The starting design is an antibody Fv modelled against the Microcin J25-processing protein McjB C-terminal domain-containing protein from Alphaproteobacteria. Its VL loops and the third VH loop sit on a helical stretch near the target's N terminus, while the other VH loops reach mainly toward a segment farther along the chain.

Target sequence: MRSSPLKPGIDASALLLLDFLERNRAEEHFEFPFSFSFPRNACESVSLILTYLIEEKYGLDTVEIIKGTKPKKHEHHFWVKVGDWQYDLTAHQFGQRKPIIGVFAHQLFLSYPEWGIERGRDFVERDAVLELYRAGVIPF

Starting design: VH: EVTLKESGPALVKPTQTLTLTCTFSGFSLDNYDYGVGWIRQPPGKALEWLANIDPNGSNDYNPSLKNRLTISKDTSKNQVVLTMTNMDPVDTATYYCARWEVIFIDVWGQGTMVTVSS VL: DIQMTQSPSSLSASVGDRVTITCLASEDIFYALAWYQQKPGKAPKLLIYAARILDSGVPSRFSGSGSGTDYTLTISSLQPEDFATYYCQQGYDYSPTFGGGTKVEIK

Predicted starting complex, target first:
């Protein structure tokens, strides 16, 4: 399975964003829901941020935010899907896992028995993210 | 705690097939986190990528060597095997096993020197 | 194949010098570039990935910059342990290629 030329670029951009989010906890350049506790509790915020940046830089409309659910535990988790490739920059909130960059499948995502596309985008404002991106504050 | 160790013959005769095994620990290939691949370096020369098993299980090969290379894995043994056919003295090099974080190598093995001569 | 042209092939420098090494890609690689350090008889070691992100434990005197086809590794104040050969590597396509290397020697 060979990816399009865009995938390696998206992977590099996702790594740049991940590095920024780690530093932003201490440097506080961008406040968003749960930014202070990243990666904990930040999966919806980060999924939105990543989605907005991919759509803006790469001109894609195939970016999907996935909401996974463990209904017995009333637990939800969010991640991003670009075509066949999945991204989770908050996966390391789950113990010894690492952030997930551009993979077809992952055991973490398979562990959610229910999942679907989340279409609501109110949790983080697109314009707030893009303003900082265009100003060079968020590398991508 | 992540390690990769190359094993195989130090000396191979021209036309023979080289088989190299990479035994790794501290991670697994079956959760799709990492790739593993092979890079070689002739004495005093630059690094040359040979083959990868990417995180999704696809095999990729250096196009100039594609017809001579086969890469495979045994996830139950934490091993990746490289086979290179029709060895020639110009293939004399140190062969490295490496772990790939999608687009870059984050951990290298120590390498194993393979000499091809009569 | 994406060809990586690394320059210079070697350089001589003194402890404390600022050292700059460049890589030119034959096409845009969109920050999918890594830098490795290799000392004689040793395996390479990752320094920088995604063009500018330092690997854990890498001293802050190392930095990466660039975009598009042009990328640079800078050592702001050369230390004795920095005398080594440096390689860039593109990861943009599924056929990674390395630069030819830059040997940094004691002047």
């Amino acid at each position: 399975m060979r990816s399009s030329p865009l995938k390696p670029g998206i992977d590099a951009s996702a790594l740049l964003l991940l590095d920024f989010l780690e530093r932003n906890r201490a440097e506080e350049h961008f406040e968003f829901p749960f930014s202070f506790s990243f990666p904990r509790n930040a999966c919806e915020s980060v999924s939105l941020i990543l989605t907005y940046l991919i759509e803006e830089k790469y001109g894609l409309d195939t970016v999907e935010i996935i909401k996974g659910t463990k209904p017995k535990k009333h637990e939800h988790h969010f991640w991003v899907k670009v075509g066949d490739w999945q991204y989770d920059l908050t996966a390391h909130q789950f113990g010894q896992r690492k952030p997930i960059i551009g993979v077809f499948a992952h055991q973490l995502f398979l562990s959610y028995p229910e999942w679907g596309i989340e279409r609501g985008r109110d949790f983080v404002e697109r314009d707030a993210v893009l303003e900082l991106y265009r100003a060079g504050v968020i590398p991508f | 705690e992540v390690t990769l160790k190359e094993s195989g013959p130090a000396l191979v005769k021209p036309t023979q097939t080289l088989t190299l095994t990479c035994t790794f620990s501290g991670f697994s290939l079956d959760n799709y986190d990492y790739g593993v691949g092979w890079i070689r370096q002739p004495p005093g020369k630059a690094l040359e990528w040979l083959a990868n098993i990417d995180p999704n299980g696809s095999n990729d090969y250096n196009p100039s060597l594609k017809n001579r290379l086969t890469i495979s894995k045994d996830t139950s043994k934490n091993q990746v095997v490289l086979t290179m056919t029709n060895m020639d003295p110009v293939d004399t090099a140190t062969y490295y096993c490496a772990r790939w974080e999608v687009i870059f190598i984050d951990v290298w093995g120590q390498g194993t020197m393979v000499t091809v001569s009569s | 194949d994406i060809q990586m042209t690394q320059s210079p092939s070697s350089l001589s420098a003194s402890v404390g010098d600022r050292v700059t090494i460049t890589c030119l890609a034959s096409e845009d690689i969109f920050y999918a570039l890594a830098w490795y350090q290799q000392k004689p008889g040793k395996a390479p070691k990752l320094l920088i990935y995604a063009a500018r992100i330092l690997d854990s434990g890498v001293p802050s005197r190392f930095s990466g910059s660039g975009s598009g086809t042009d990328y640079t590794l800078t050592i702001s104040s050369l230390q004795p342990e920095d005398f080594a050969t440096y390689y860039c590597q593109q990861g943009y396509d599924y056929s990674p290629t390395f630069g030819g290397g830059t040997k940094v020697e004691i002047k």

Every structure and effect described here is computed, and none comes from a binding experiment. Numbering runs sequentially along each chain. Binder residues are labelled VH or VL, and all others belong to the target.

Target Leu15 and Leu16 form a hydrophobic patch, covered by VL Tyr31, Tyr49, Ala50, Arg52 and Ile53 together with VH Ile103 and Phe104. VL Tyr92 and Tyr94 hydrogen-bond near the target's N terminus, and VH Glu101 forms a salt bridge with Lys98. Each mutant is compared with the parent sequence, meaning the best design so far.

The first mutant changes VH aspartate 60 to arginine, VL isoleucine 53 to asparagine and VL tyrosine 92 to histidine. Predicted affinity falls sharply. In the parent, VH Asp60 pairs with Arg2, VL Ile53 rests on Leu15, Leu16 and Asp19, and VL Tyr92 meets Pro5 and Pro8. The mutant has no reliable pose, but charge repulsion and lost hydrophobic cover are plausible costs.

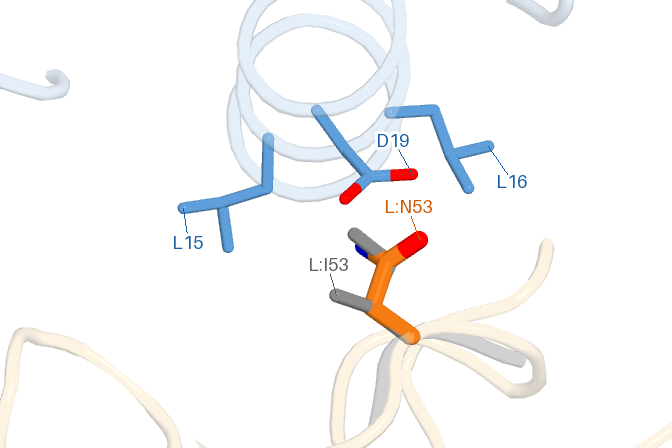
VL isoleucine 53 to asparagine is overlaid on the parent pose near Leu15, Leu16 and Asp19, with the old side chain gray, the new one orange and the target blue. Only one of the repeated predictions is pictured each time, with dashes for its possible hydrogen bonds; the text goes by what most predictions agree on, which may be fewer bonds.

Changing VH proline 55 to tyrosine, VL tyrosine 31 to tryptophan and VL arginine 52 to tyrosine is strongly disfavored by the calculation. VH Pro55 only grazes Val103, while both original VL residues lean on Leu16 and VL Arg52 also reaches Pro139. The new rings may crowd the interface, though their placement is too uncertain to tell.

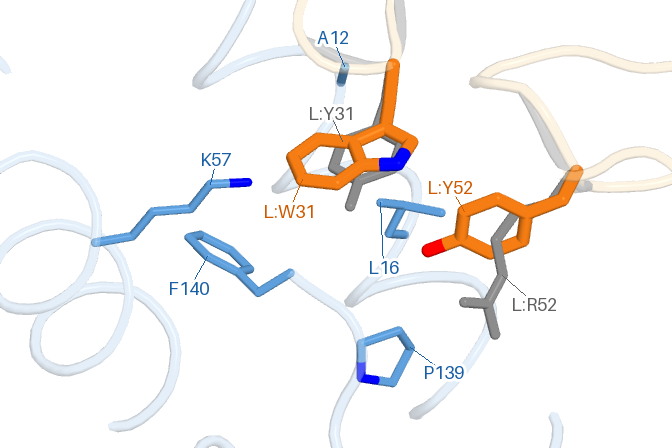
VL tyrosine 31 to tryptophan and arginine 52 to tyrosine are overlaid on the parent pose near Leu16 and Pro139.

VL alanine 32 to valine is predicted to improve binding. The alanine hardly reaches Pro8 and Ala12, whereas valine settles against the Pro8 ring, probably filling a small hydrophobic gap. Elsewhere, VH Ile103 gains contact with Pro8 and VL Tyr94 hydrogen-bonds to the Ser4 backbone, while VH Asp30 and Asn31 lose backbone hydrogen bonds to Gln107 and His106. The valine joins the parent sequence.

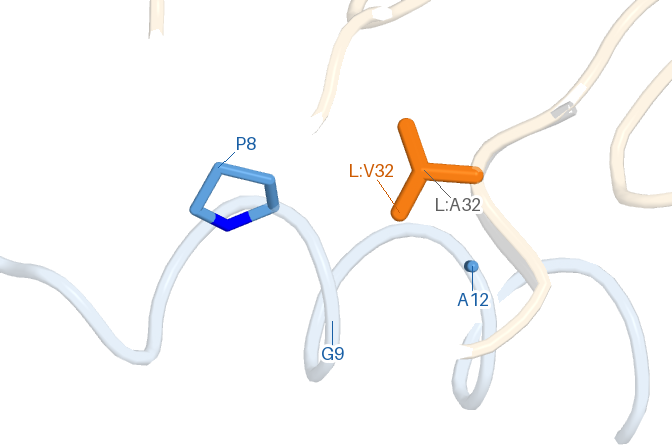
VL alanine 32 to valine is shown with Pro8, Gly9 and Ala12.

The next mutant combines VH valine 102 to tyrosine, VH isoleucine 103 to tyrosine and VL phenylalanine 30 to tyrosine, and is predicted to impair binding severely. In the parent, VH Val102 touches Asp11 and Ile101, VH Ile103 lies along Pro8, Asp11, Ala12 and Leu15, and VL Phe30 brushes Gly9 and Ala12. With no dependable model of the mutant complex, these contacts do not explain the loss.

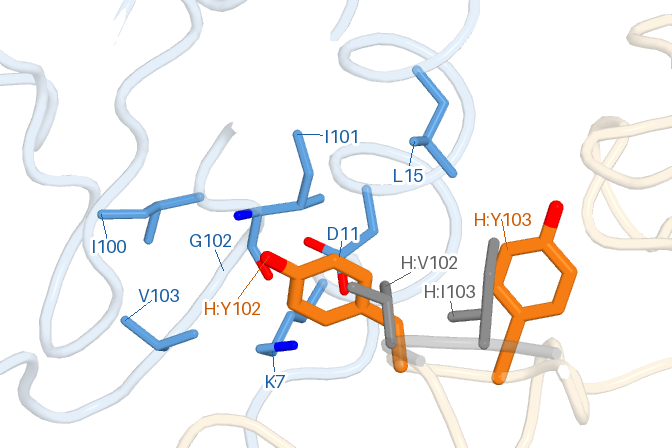
VH valine 102 to tyrosine and isoleucine 103 to tyrosine are overlaid on the parent pose near Lys7, Asp11, Leu15 and Ile101.

Together, VH aspartate 33 to tyrosine, VL alanine 50 to phenylalanine and VL isoleucine 53 to aspartate are predicted to destabilize the complex greatly. VH Asp33 normally contacts Lys98 and hydrogen-bonds to His106, and both VL positions cover the leucine patch. The new contacts are unresolved, but an aspartate at VL 53 would bring negative charge beside both the leucines and Asp19.

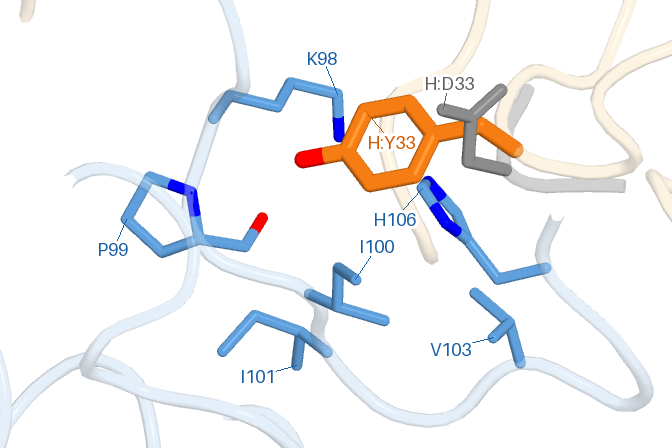
VH aspartate 33 to tyrosine is overlaid on the parent pose near Lys98 and His106.

With VL tyrosine 49 to proline alone, predicted affinity falls steeply. This framework tyrosine lies against Leu15, and no convincing pose emerges without it. Proline removes the aromatic surface and restricts the backbone, so it may also distort the adjoining loop.

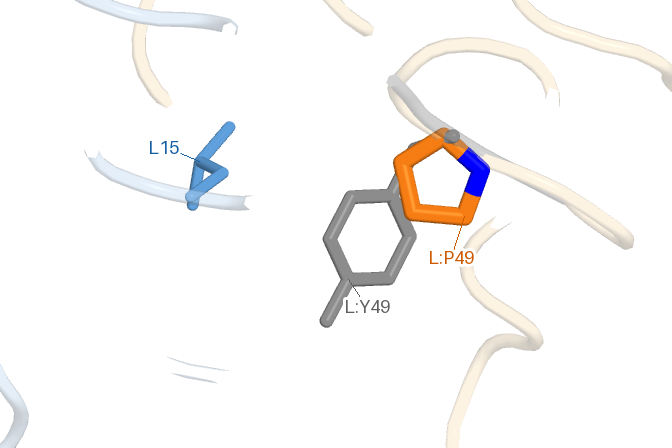
VL tyrosine 49 to proline is overlaid on the parent pose beside Leu15.

VL isoleucine 53 to arginine is predicted to diminish binding greatly. Arginine could in principle pair with Asp19, but the mutant cannot be placed with confidence. The likely lesson is that isoleucine's compact, nonpolar fit against Leu15 and Leu16 matters more than a possible salt bridge.

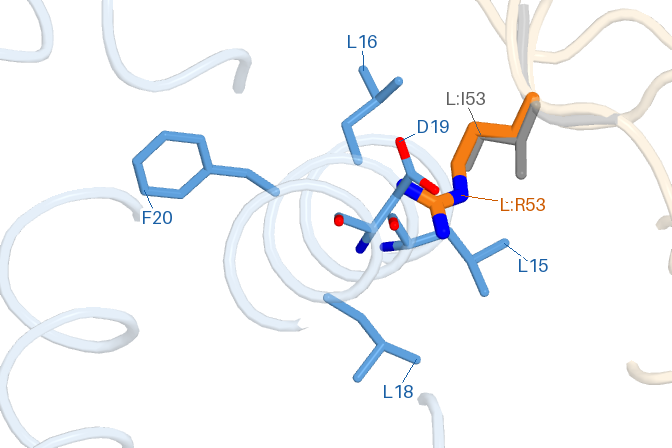
VL isoleucine 53 to arginine is overlaid on the parent pose near Leu15, Leu16 and Asp19.

A mutant carrying VL tyrosine 49 to arginine, alanine 50 to arginine and aspartate 93 to methionine is heavily disfavored by the calculation. VL Asp93 has no consistent target partner, but VL Tyr49 and Ala50 both sit on the leucine patch. Burying long, charged side chains there is probably costly, although there is no trustworthy pose to confirm it.

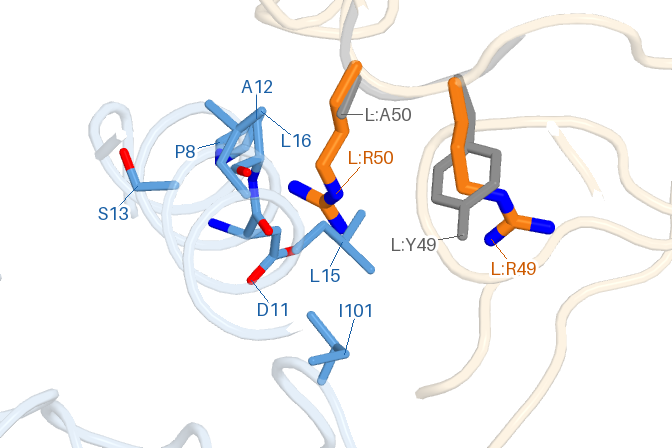
VL tyrosine 49 to arginine and alanine 50 to arginine are overlaid on the parent pose near Asp11, Ala12, Leu15 and Leu16.

Pairing VH asparagine 31 to aspartate with VL arginine 52 to alanine makes predicted affinity fall markedly. VH Asn31 only skims Ala105, His106 and Gln107, while VL Arg52 lies against Leu16. Alanine may be too short to keep that contact, but the mutant's binding mode is uncertain and either mutation could be responsible.

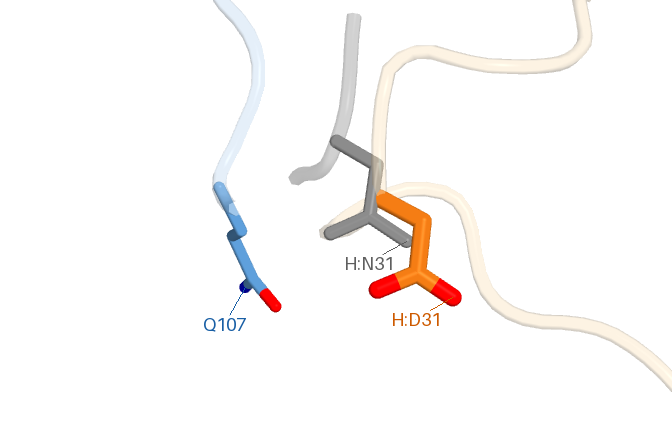
VH asparagine 31 to aspartate is shown with Gln107.

VH isoleucine 103 to methionine plus VL tyrosine 94 to valine is predicted to impair binding badly. Both parent residues touch Pro8, and the tyrosine also hydrogen-bonds to the Ser4 backbone. No clear pose results. Valine's side chain cannot form that bond and offers much less surface, while flexible methionine may settle less readily on the helix.

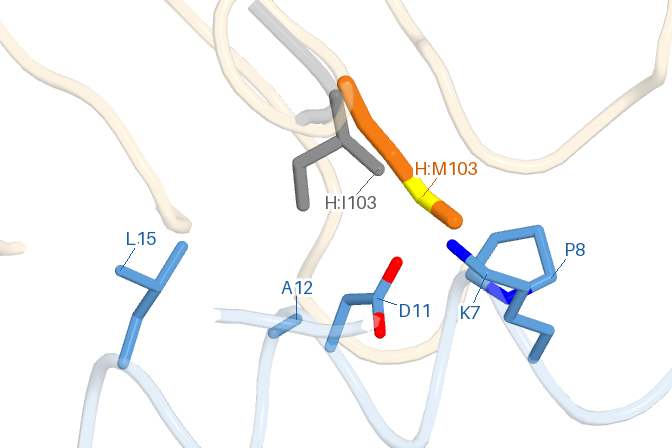
VH isoleucine 103 to methionine is overlaid on the parent pose near Pro8, Asp11, Ala12 and Leu15.

Changing VL phenylalanine 30 to leucine, isoleucine 53 to lysine and tyrosine 92 to phenylalanine is predicted to destabilize the complex severely. In the parent, these positions lie by Gly9, the leucine patch, and Pro5 and Pro8, respectively. The new contacts cannot be assigned, but lysine is a reasonable suspect, since arginine alone at VL 53 causes a large predicted loss.

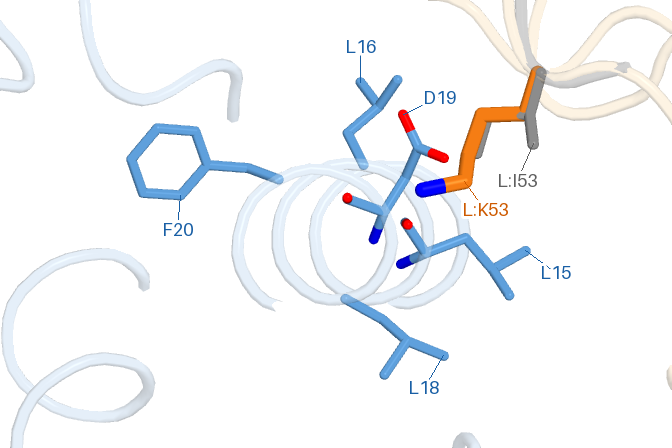
VL isoleucine 53 to lysine is overlaid on the parent pose near Leu15, Leu16 and Asp19.

VL tyrosine 94 to phenylalanine leaves predicted affinity essentially unchanged. The hydrogen bond to Ser4 disappears, but the ring stays on Pro8 and also meets Ser3. Meanwhile, VH Asn31 and Asn56 gain hydrogen bonds to the target, and VL Tyr31 loses contact with Leu16. The hydroxyl thus appears dispensable, though the parent sequence keeps its tyrosine.

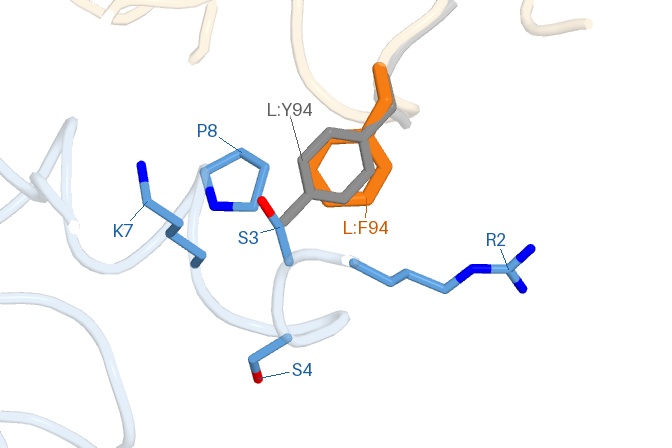
VL tyrosine 94 to phenylalanine is shown with Ser3, Ser4 and Pro8.

VL tyrosine 31 to glutamine with VL tyrosine 92 to phenylalanine is predicted to boost binding greatly. VL Phe92 gives up the hydrogen bond to the Pro5 backbone and spreads its contact from Pro8 to Leu6 and Gly9. VL Gln31 touches Leu16 more lightly than the tyrosine does. Around them, VL Phe30 meets Tyr58, VH Val102 and Phe104 reach Leu15, and VH Asp33 loses its bond to His106. Removing the hydroxyl may let the ring settle onto nonpolar surface, but the gain belongs to the pair, and both mutations enter the parent sequence.

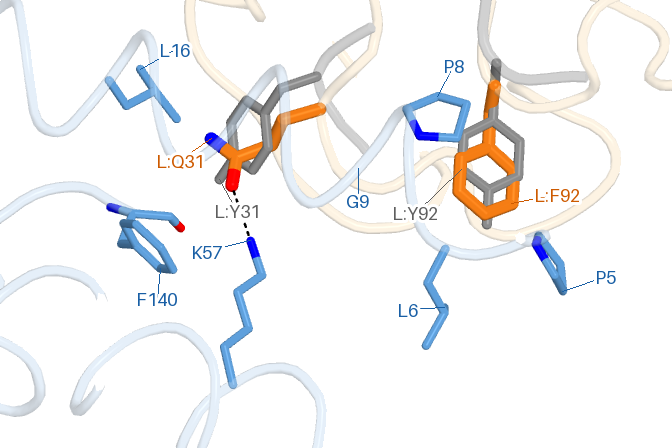
VL tyrosine 31 to glutamine and tyrosine 92 to phenylalanine are shown with Pro5, Leu6, Pro8, Gly9 and Leu16.

With VH valine 102 to tyrosine, isoleucine 103 to tyrosine and aspartate 106 to serine, predicted affinity rises. VH Tyr103 stays against Pro8 and Asp11 and adds hydrogen bonds to Lys7 and Asp11, chemistry that suits a partly charged helix face. VH Tyr102 keeps valine's contacts with Leu15 and Ile101 but not Asp11, and neither residue at VH 106 steadily touches the target. VL Phe30 gains Leu6, while VH Phe104 leaves Leu15 and VH Asn56 leaves Trp85.

All three mutations are carried forward. The same two tyrosines appear in a strongly disfavored earlier mutant, so their value seems to depend on context. Here VL Phe30 is retained, VL Gln31 and Phe92 are present, and VH 106 is serine, any of which could matter.

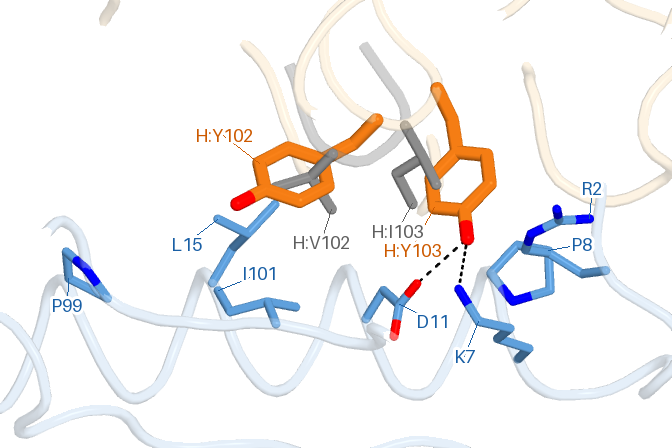
VH valine 102 to tyrosine and isoleucine 103 to tyrosine are shown with Lys7, Pro8, Asp11, Leu15 and Ile101.

This mutant is the best design overall, with predicted binding far better than at the start. It carries VH Tyr102, Tyr103 and Ser106, along with VL Gln31, Val32 and Phe92.

Final design: VH: EVTLKESGPALVKPTQTLTLTCTFSGFSLDNYDYGVGWIRQPPGKALEWLANIDPNGSNDYNPSLKNRLTISKDTSKNQVVLTMTNMDPVDTATYYCARWEYYFISVWGQGTMVTVSS VL: DIQMTQSPSSLSASVGDRVTITCLASEDIFQVLAWYQQKPGKAPKLLIYAARILDSGVPSRFSGSGSGTDYTLTISSLQPEDFATYYCQQGFDYSPTFGGGTKVEIK

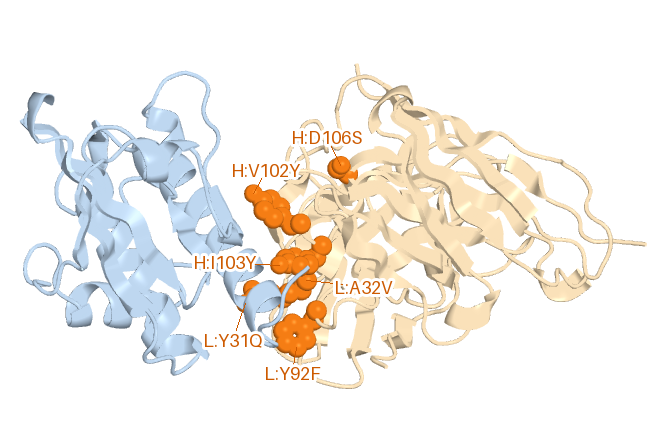
The final complex shows the target in pale blue, the binder in pale orange and the side chains that differ from the start as orange spheres.

The predictions favor a binder that covers the target from Leu6 to Leu16 with mostly nonpolar surface. At the Leu6 and Pro8 end, that means valine at VL 32, phenylalanine at VL 30 and 92, and an aromatic ring at VL 94. Around Leu15 and Leu16, it means keeping VL Tyr49, a small VL Ala50, the long VL Arg52 and a hydrophobic VL Ile53, with glutamine accepted at VL 31. In that setting, VH Tyr102 spans Leu15 and Ile101, while VH Tyr103 hydrogen-bonds to Lys7 and Asp11, and VH Tyr34 to Lys98.

The clearest things to avoid are proline at VL 49 and arginine at VL 53. Other polar or charged residues at VL 49, 50 and 53, and extra bulk at VL 50, are also disfavored by the calculation, though that evidence comes only from combined mutations.